Mutating a nanobody against a Bacteroidales acyltransferase

The target was an acyltransferase from Bacteroidales, possibly a single domain of it, with this sequence: MVIQKQSLKTAVEGIFIGKDVWIGAQCSILKGAKINNGAVIGAQSLVNKEIPSYAVAFGTPAEVKSYRK

The starting nanobody, numbered sequentially along its chain, was: EVQLVESGGGLVQAGGSLGLSCSASGLTSPVIYDGWYRQAPGKQREFVARIFFDGITNYADTVKGRFTISRDNAKNTVYLQMNSLKPEDTAVYYCSSLTFDMEEYWGQGTLVTVSS

Co-folded model of the target and the binder:
């Protein structure tokens, strides 16, 4: 199990990843994804949409399951 | 095998305090959060408190200000300090952990009875 922390804001064509984002191993992050600050993405998730700040999301496609704040 | 074991349940008078603990063994993936849930007879299980790997906590409105969740990472143990207990807090309390590989683990529960 590999956990990846994204400490810096990253934007690549059609993809936004905010600060302090935690992404589990083997996720697929597709064009149109916006993962906002403080979100946690469970392993093997597919992210194809906006994940709100401080959300915990997972699945294929990833859905918000809870909020950290 | 992953095991979560609750302890600390018992009978307590209204207005009293009780501390619960949940000891984890066998975890192979990092924990996103640990939590406490409770279920009164004939009712659905409800969320009580949750603590994340980085220390952020959440509480149900019905327990805010009375209950405190904490974790000792060295012992793989999560605690729930329950103060100002009310008869409506009577329930079986379950601890639960959600890991980054999306496995959810549950303990078998510990009974808390609050008498008036």
């Amino acid at each position: 199990m590999v956990i990846q922390k994204q400490s810096l804001k990253t934007a690549v064509e059609g993809i936004f990843i905010g600060k302090d984002v935690w992404i589990g191993a083997q996720c697929s992050i597709l064009k149109g994804a916006k993962i906002n600050n403080g979100a946690v993405i469970g392993a093997q998730s597919l992210v194809n949409k906006e994940i709100p700040s401080y959300a915990v999301a997972f699945g294929t496609p990833a859905e918000v399951k809870s909020y950290r704040k | 095998e992953v095991q979560l074991v609750e302890s600390g349940g018992g009978l307590v008078q209204a207005g009293g305090s009780l501390g619960l603990s949940c000891s984890a063994s066998g975890l192979t993936s990092p924990v996103i959060y640990d939590g406490w849930y409770r279920q009164a007879p004939g009712k659905q299980r409800e969320f009580v408190a949750r603590i994340f790997f980085d220390g952020i906590t959440n509480y149900a409105d019905t327990v805010k200000g009375r209950f405190t969740i904490s974790r000792d990472n060295a012992k793989n143990t999560v605690y729930l300090q329950m103060n100002s207990l009310k008869p409506e807090d009577t329930a079986v309390y379950y601890c639960s952990s959600l890991t980054f590989d999306m496995e959810e683990y549950w303990g078998q529960g510990t009974l808390v009875t609050v008498s008036s």

None of these binders was made or tested, and every structure and binding effect described is a prediction.

The first trial was D101Y, in the binder's CDR3, where the aspartate had rested against the target's M1. The mutation was evaluated for its predicted effect on binding, and the call was favorable, so the variant became the baseline. The tyrosine lay against the target's A43 instead. A broad ring probably covered this small nonpolar residue better than a charged carboxylate could, since a carboxylate is costly to pull out of water.

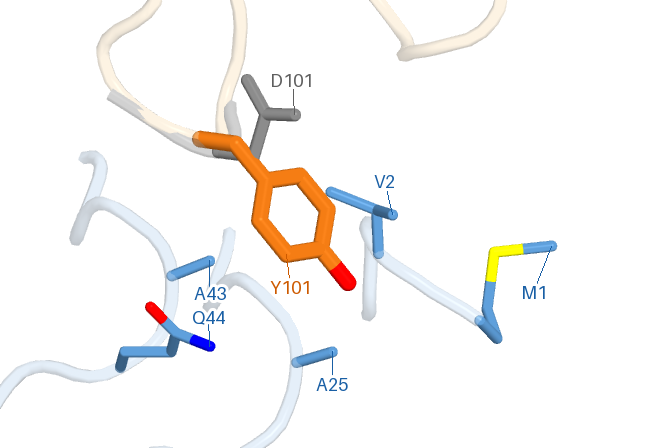
Close-up of D101Y with target residues M1, A43 and Q44, showing the old side chain in gray, the new one in orange and the target's residues in blue. In every panel, a dashed line is a polar contact in that particular model; the discussion ignores those that don't recur across predictions.

Y101I then replaced that tyrosine, and its contact with the target's A43, with a branched aliphatic residue. By prediction, it likely disfavored complex formation, and the baseline kept Y101. The variant could not be placed reliably on the target, leaving no new contacts to inspect. With both aspartate and isoleucine trailing tyrosine, the benefit seemed to depend on the ring or its hydroxyl, beyond the simple removal of a charge.

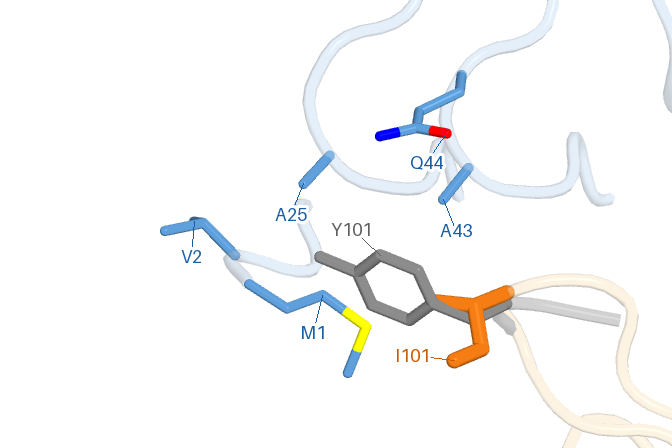
Close-up of Y101I with target residues M1, A43 and Q44.

F53I changed a CDR2 phenylalanine that lay against the target's W22 and V40. For this variant, the predicted strength of binding persisted, and the baseline was unchanged. The isoleucine still met W22 but no longer V40. Elsewhere, the binder's D54 picked up the target's W22 and its F100 picked up G24, while its F52 lost the target's V56. These gains and losses may have cancelled, and an aromatic ring appeared dispensable at position 53.

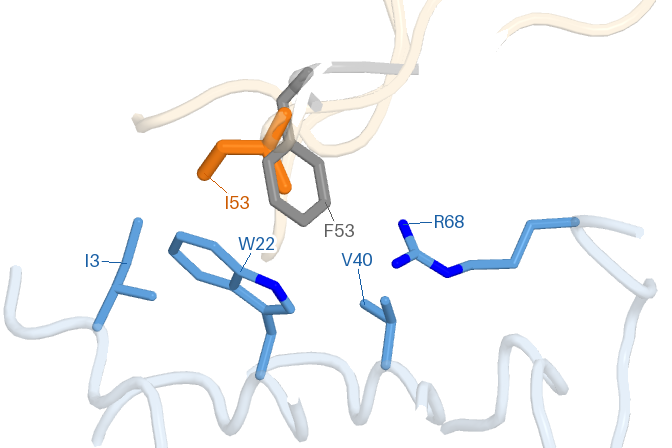
Close-up of F53I with target residues W22, V40 and R68.

F100M altered a CDR3 residue whose ring touched the target's I3 and V40 and whose backbone formed a hydrogen bond with the backbone of the target's A43. Set against the baseline, the variant was predicted to be an equivalent binder, and F100 stayed. The methionine kept the hydrogen bond and V40 and traded I3 for W22, while the binder's P30 also lost I3. A flexible nonpolar chain could apparently fill this space without disturbing the backbone pairing.

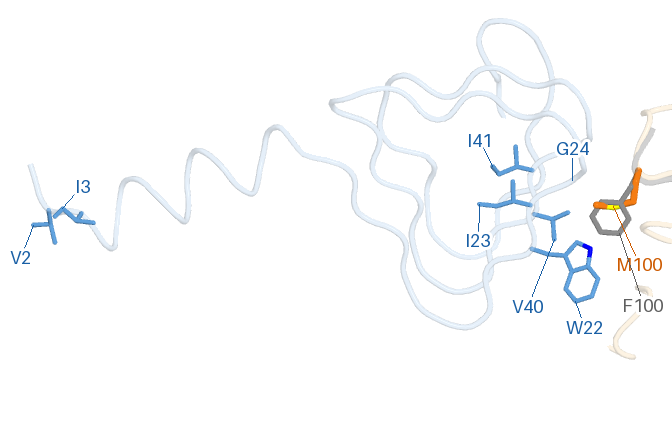
Close-up of F100M with target residues I3, W22 and V40.

S29A removed a hydroxyl from a CDR1 residue that had no persistent contact with the target. The predicted effect on binding was judged neutral, and the mutation was not carried forward. The alanine did touch the target's M1, but a methyl group meeting the end of a chain, which is often mobile, probably buried too little surface to matter.

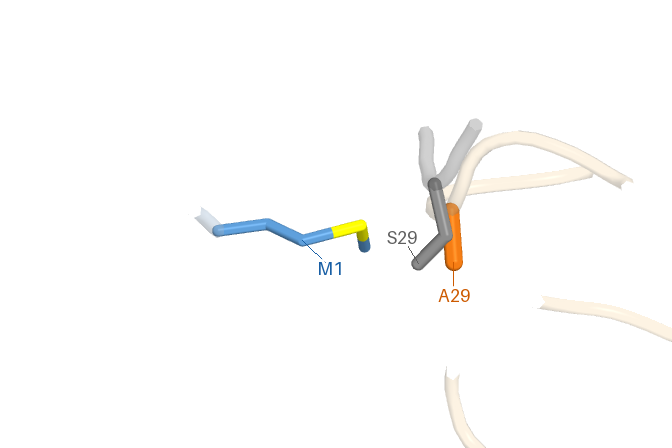
Close-up of S29A with target residue M1.

F53M returned to the CDR2 phenylalanine that sat on the target's W22 and V40. In the model, it likely favored complex formation, and it joined D101Y in the baseline. The methionine touched the same residues, so the contacts alone did not explain the gain. One possibility was that its unbranched, flexible chain fitted between the indole and the valine more closely than either a rigid ring or the shorter, branched isoleucine.

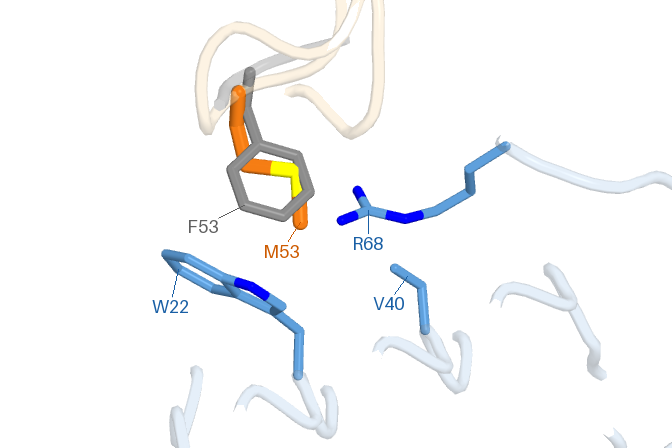
Close-up of F53M with target residues W22, V40 and R68.

T28W put a large aromatic residue in CDR1, in place of a threonine that only grazed the target's M1. The computed strength of binding held about level, and the baseline kept T28. The tryptophan formed no lasting contact with the target. Extra nonpolar surface usually helps only when something covers it, and this position seemed too far toward the edge of the interface for that.

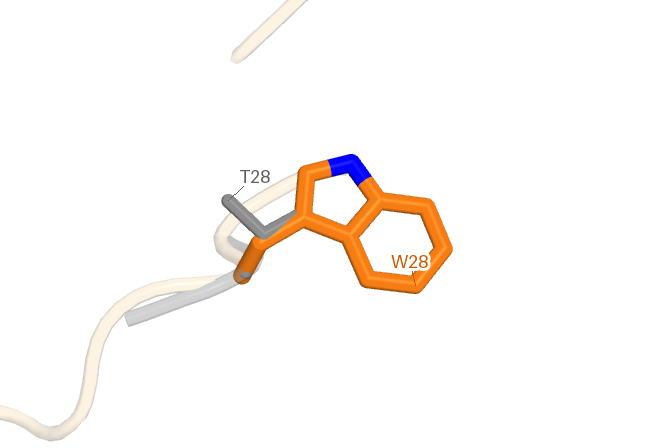
Close-up of T28W, with no target residue near enough to be drawn.

F52A cut back a CDR2 phenylalanine that pressed against the target's V56 and R68. Compared with the baseline, the variant was predicted to be a far weaker binder and was dropped. No dependable arrangement of the complex emerged. A phenyl ring can cover a valine while lying along an arginine side chain, and a lone methyl group presumably left that space empty.

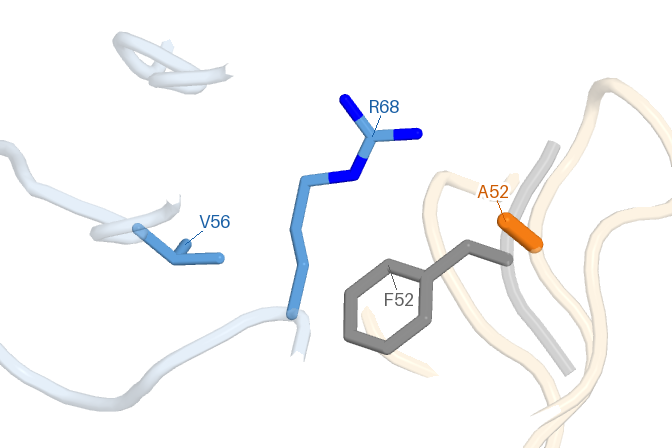
Close-up of F52A with target residues V56 and R68.

T28V exchanged the hydroxyl of the CDR1 threonine, which had just brushed the target's M1, for a methyl group. The call on predicted binding was neutral, and the baseline stood. Like tryptophan, valine found no steady partner on the target. Similar results for such different side chains suggested that position 28 contributed little.

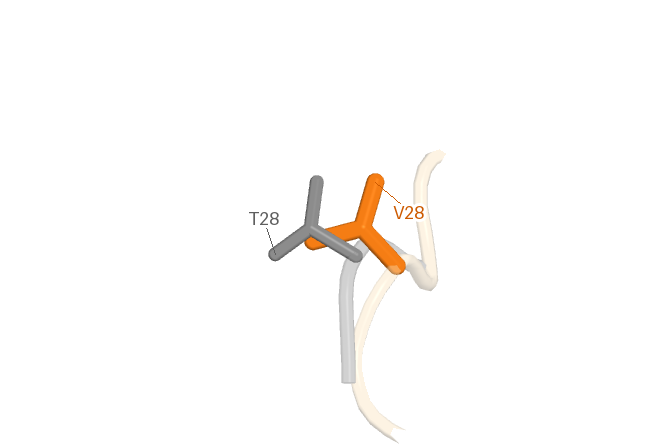
Close-up of T28V, with no target residue near enough to be drawn.

M102W enlarged a CDR3 residue that leaned on the target's F58. The prediction was that it likely promoted complex formation, and it entered the baseline alongside D101Y+F53M. The tryptophan kept F58 and also reached the target's V56 and K65. The binder's I32 gained V56 as well, while its S29 lost a contact with the target's M1. The wide indole probably helped by spanning a strand surface made of an aromatic ring, a valine and the hydrocarbon part of a lysine, which methionine had only partly covered.

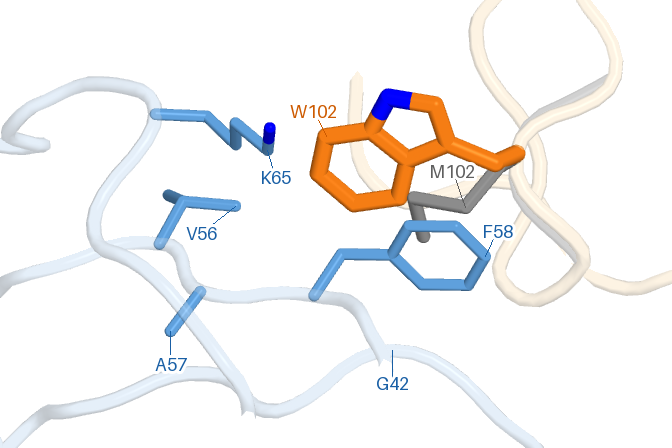
Close-up of M102W with target residues V56, F58 and K65.

F100I changed the CDR3 phenylalanine, which in this baseline touched the target's W22, G24 and V40 and kept its backbone hydrogen bond to A43. For this variant, the predicted strength of binding shrank sharply, and F100 was retained. The binder had no trustworthy placement on the target. Methionine had been tolerated here in an earlier baseline, so loss of the ring was unlikely to be the whole cause. Isoleucine branches right beside the backbone, and may have fallen short of the nonpolar patch or strained the backbone pairing.

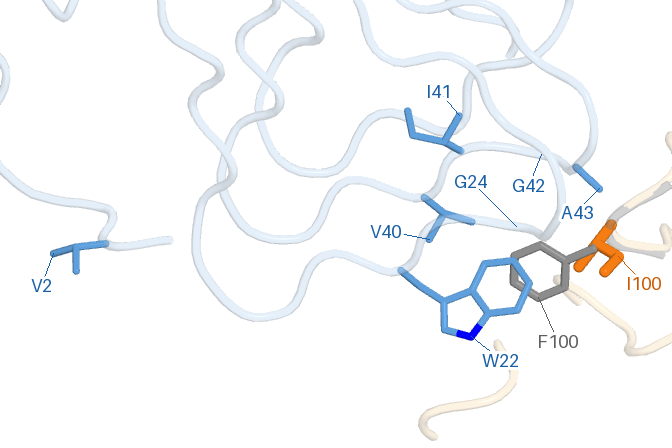
Close-up of F100I with target residues W22, G24, V40 and A43.

F100Y added a hydroxyl to the same ring, the one lying against the target's W22, G24 and V40. Set against the baseline, the variant was modelled as a much weaker binder and was set aside. Its position on the target was too uncertain to yield contacts. The hydroxyl may have lacked room, or been buried without a hydrogen-bond partner. Together, the variants suggested a snug site that accepted nonpolar phenylalanine or methionine but neither a polar tip nor early branching.

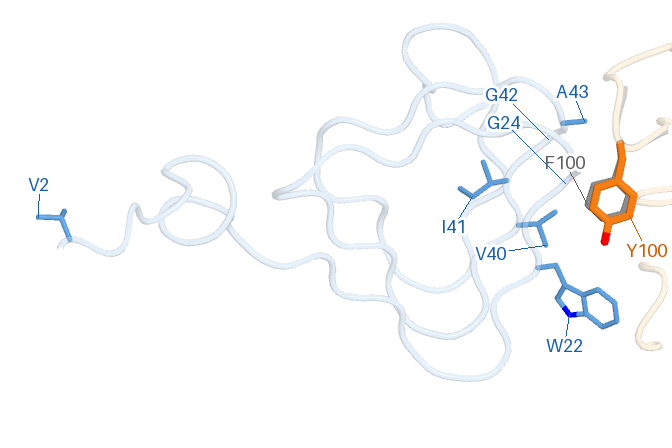
Close-up of F100Y with target residues W22, G24, V40 and A43.

D54R reversed the charge of a CDR2 aspartate that formed a salt bridge with the target's R68 and also touched its W22. Evaluated for its predicted effect on binding, the mutation was strongly unfavorable, and D54 stayed. The model did not settle on a credible complex. The likely cause was loss of the salt bridge, perhaps compounded by placing a bulky positive group next to the target's own arginine.

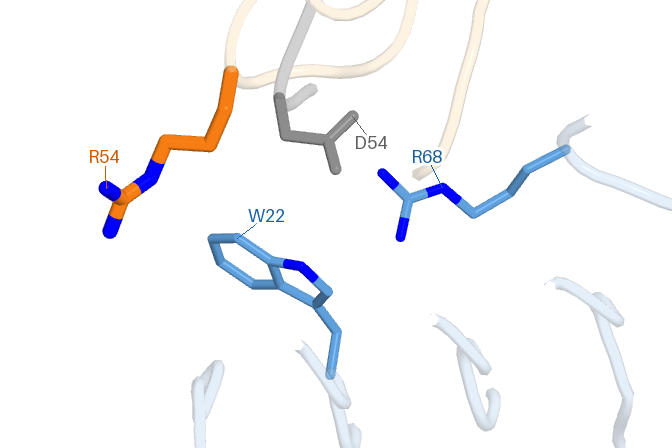
Close-up of D54R with target residues W22 and R68.

F52V put a small branched residue in place of the ring that met the target's V56 and R68. By prediction, it likely hindered complex formation severely, and the baseline was unchanged. As with alanine, no reliable binding geometry was found. Valine offered more nonpolar bulk than alanine, but was probably still too short to bridge those target residues.

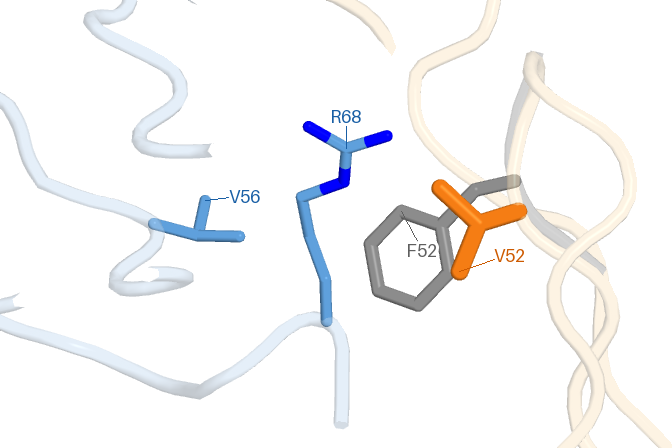
Close-up of F52V with target residues V56 and R68.

D54V made the aspartate beside the target's W22 and R68 into an uncharged residue of similar size. The expected strength of binding fell steeply, and the mutation was discarded. The complex could not be modelled with any assurance. Valine brought no repelling charge and might have suited the neighboring tryptophan, yet the loss was large, as with arginine. That pointed to the missing carboxylate and its salt bridge as the common cause.

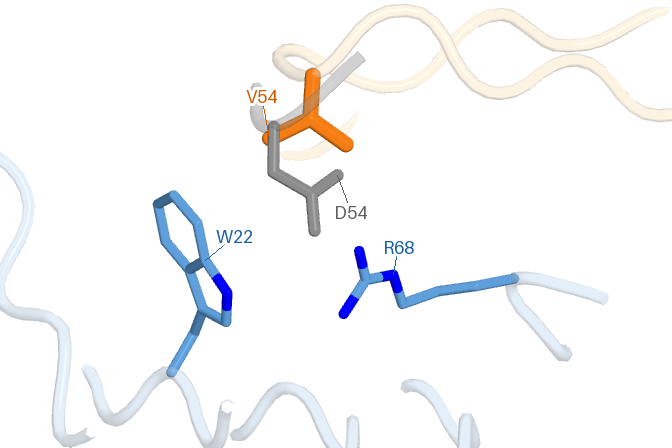
Close-up of D54V with target residues W22 and R68.

F52L offered a larger aliphatic residue at the position facing the target's V56 and R68. Relative to the baseline, the variant was predicted to bind far more weakly, so F52 remained. The way it sat on the target was again unresolved. Leucine is about as hydrophobic as phenylalanine, so this result, with those for alanine and valine, implied a need for the ring's reach and flat face. An aromatic face can also interact favorably with arginine's positive charge.

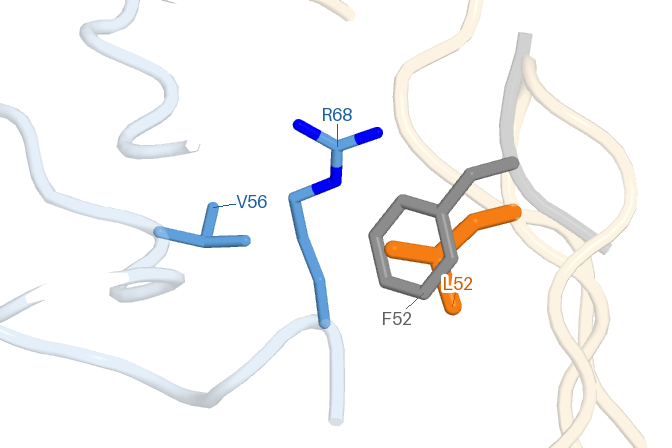
Close-up of F52L with target residues V56 and R68.

I32A shortened a CDR1 isoleucine that was in contact with the target's V40 and V56. The call on predicted binding was strongly unfavorable, and the baseline kept I32. No convincing bound structure was obtained. The isoleucine probably filled the space between the valines, and alanine would have left a gap in the nonpolar middle of the interface.

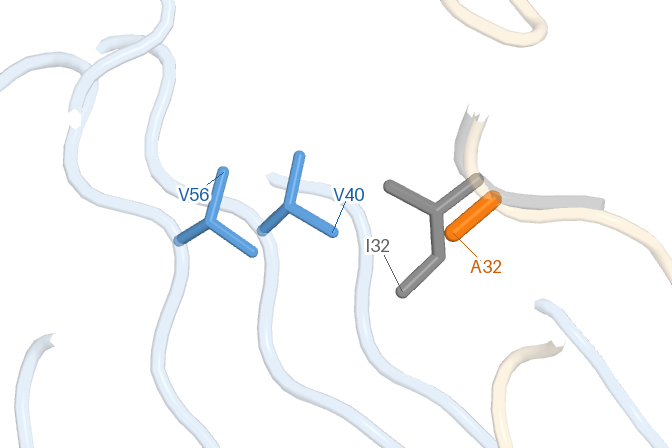
Close-up of I32A with target residues V40 and V56.

R50K swapped one positive residue for another at the start of CDR2, where the arginine made only glancing contact with the target's S66 and Y67. In the model, it likely left complex formation unaffected, and R50 was kept. The lysine had no stable contact with the target, and the binder's I56 lost its contacts with the target's Y54, R68 and K69. Neither the arginine's light touch nor those I56 contacts therefore seemed essential.

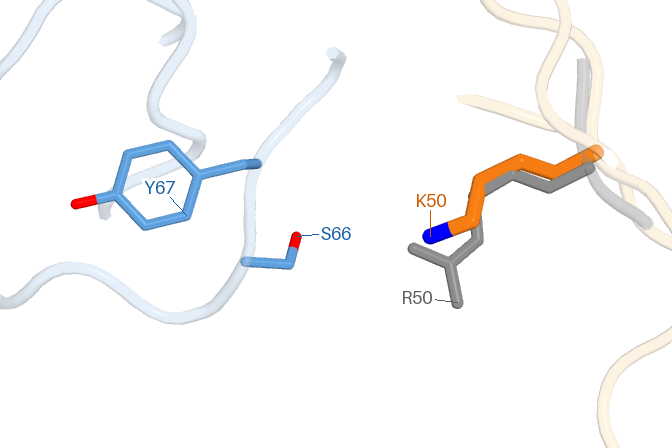
Close-up of R50K with target residues S66 and Y67.

R50T replaced the same arginine, at the fringe of the target's S66 and Y67, with a short uncharged residue. For this variant, the predicted strength of binding dropped greatly, and the baseline stood. The threonine made no steady contact, the binder's D54 lost the target's W22, and its I56 lost the target's Y54. These changes did not readily explain so large an effect, since the lysine variant had also shed contacts. A long or positive side chain may have been needed to support the binder's own CDR2 region.

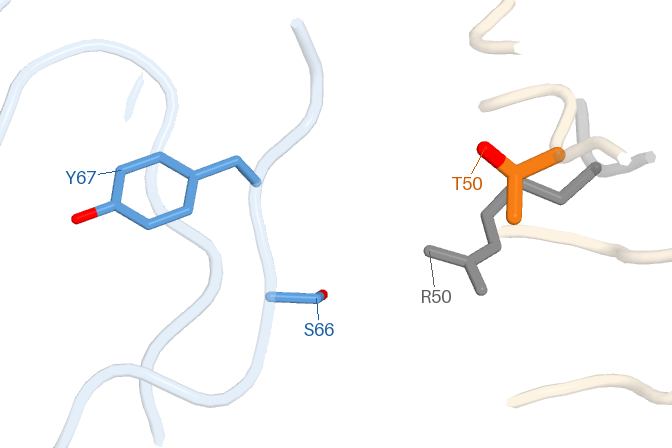
Close-up of R50T with target residues S66 and Y67.

The best design overall was F53M+D101Y+M102W. It was predicted to bind far better than the starting nanobody, although its modelled interface carried only moderate confidence. Its sequence was: EVQLVESGGGLVQAGGSLGLSCSASGLTSPVIYDGWYRQAPGKQREFVARIFMDGITNYADTVKGRFTISRDNAKNTVYLQMNSLKPEDTAVYYCSSLTFYWEEYWGQGTLVTVSS

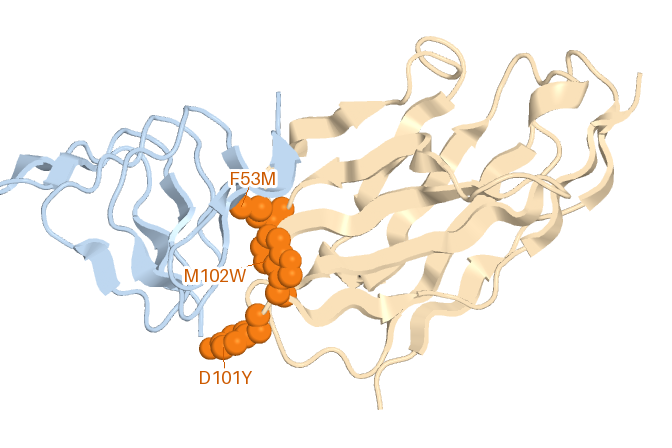
The whole final complex, with the target in pale blue, the binder in pale orange and the side chains that differ from the start as orange spheres.

The predictions favored a binder that covered the target's nonpolar W22, V40, V56 and F58 with closely fitting side chains. On the binder, that meant the aromatic F52 against V56 and R68, the bulky aliphatic I32 across V40 and V56, and the flexible M53 on W22 and V40. In CDR3, it meant phenylalanine, or possibly methionine, at position 100, with its backbone hydrogen-bonded to the target's A43. Large aromatics were preferred next to it, with Y101 on the target's A43 and Q44, and W102 across its V56, F58 and K65.

The predictions also favored a negative charge at binder position 54 to pair with the target's R68, and a long positive residue at position 50. The binder's N58 hydrogen-bonded to the backbone of R68 but was never varied, and the changes tried at binder positions 28 and 29 made little difference. The changes to avoid, by these predictions, were small or aliphatic replacements for F52, alanine for I32, loss of the D54 carboxylate, threonine for R50, isoleucine at position 100 or 101, and a hydroxyl on the ring of F100.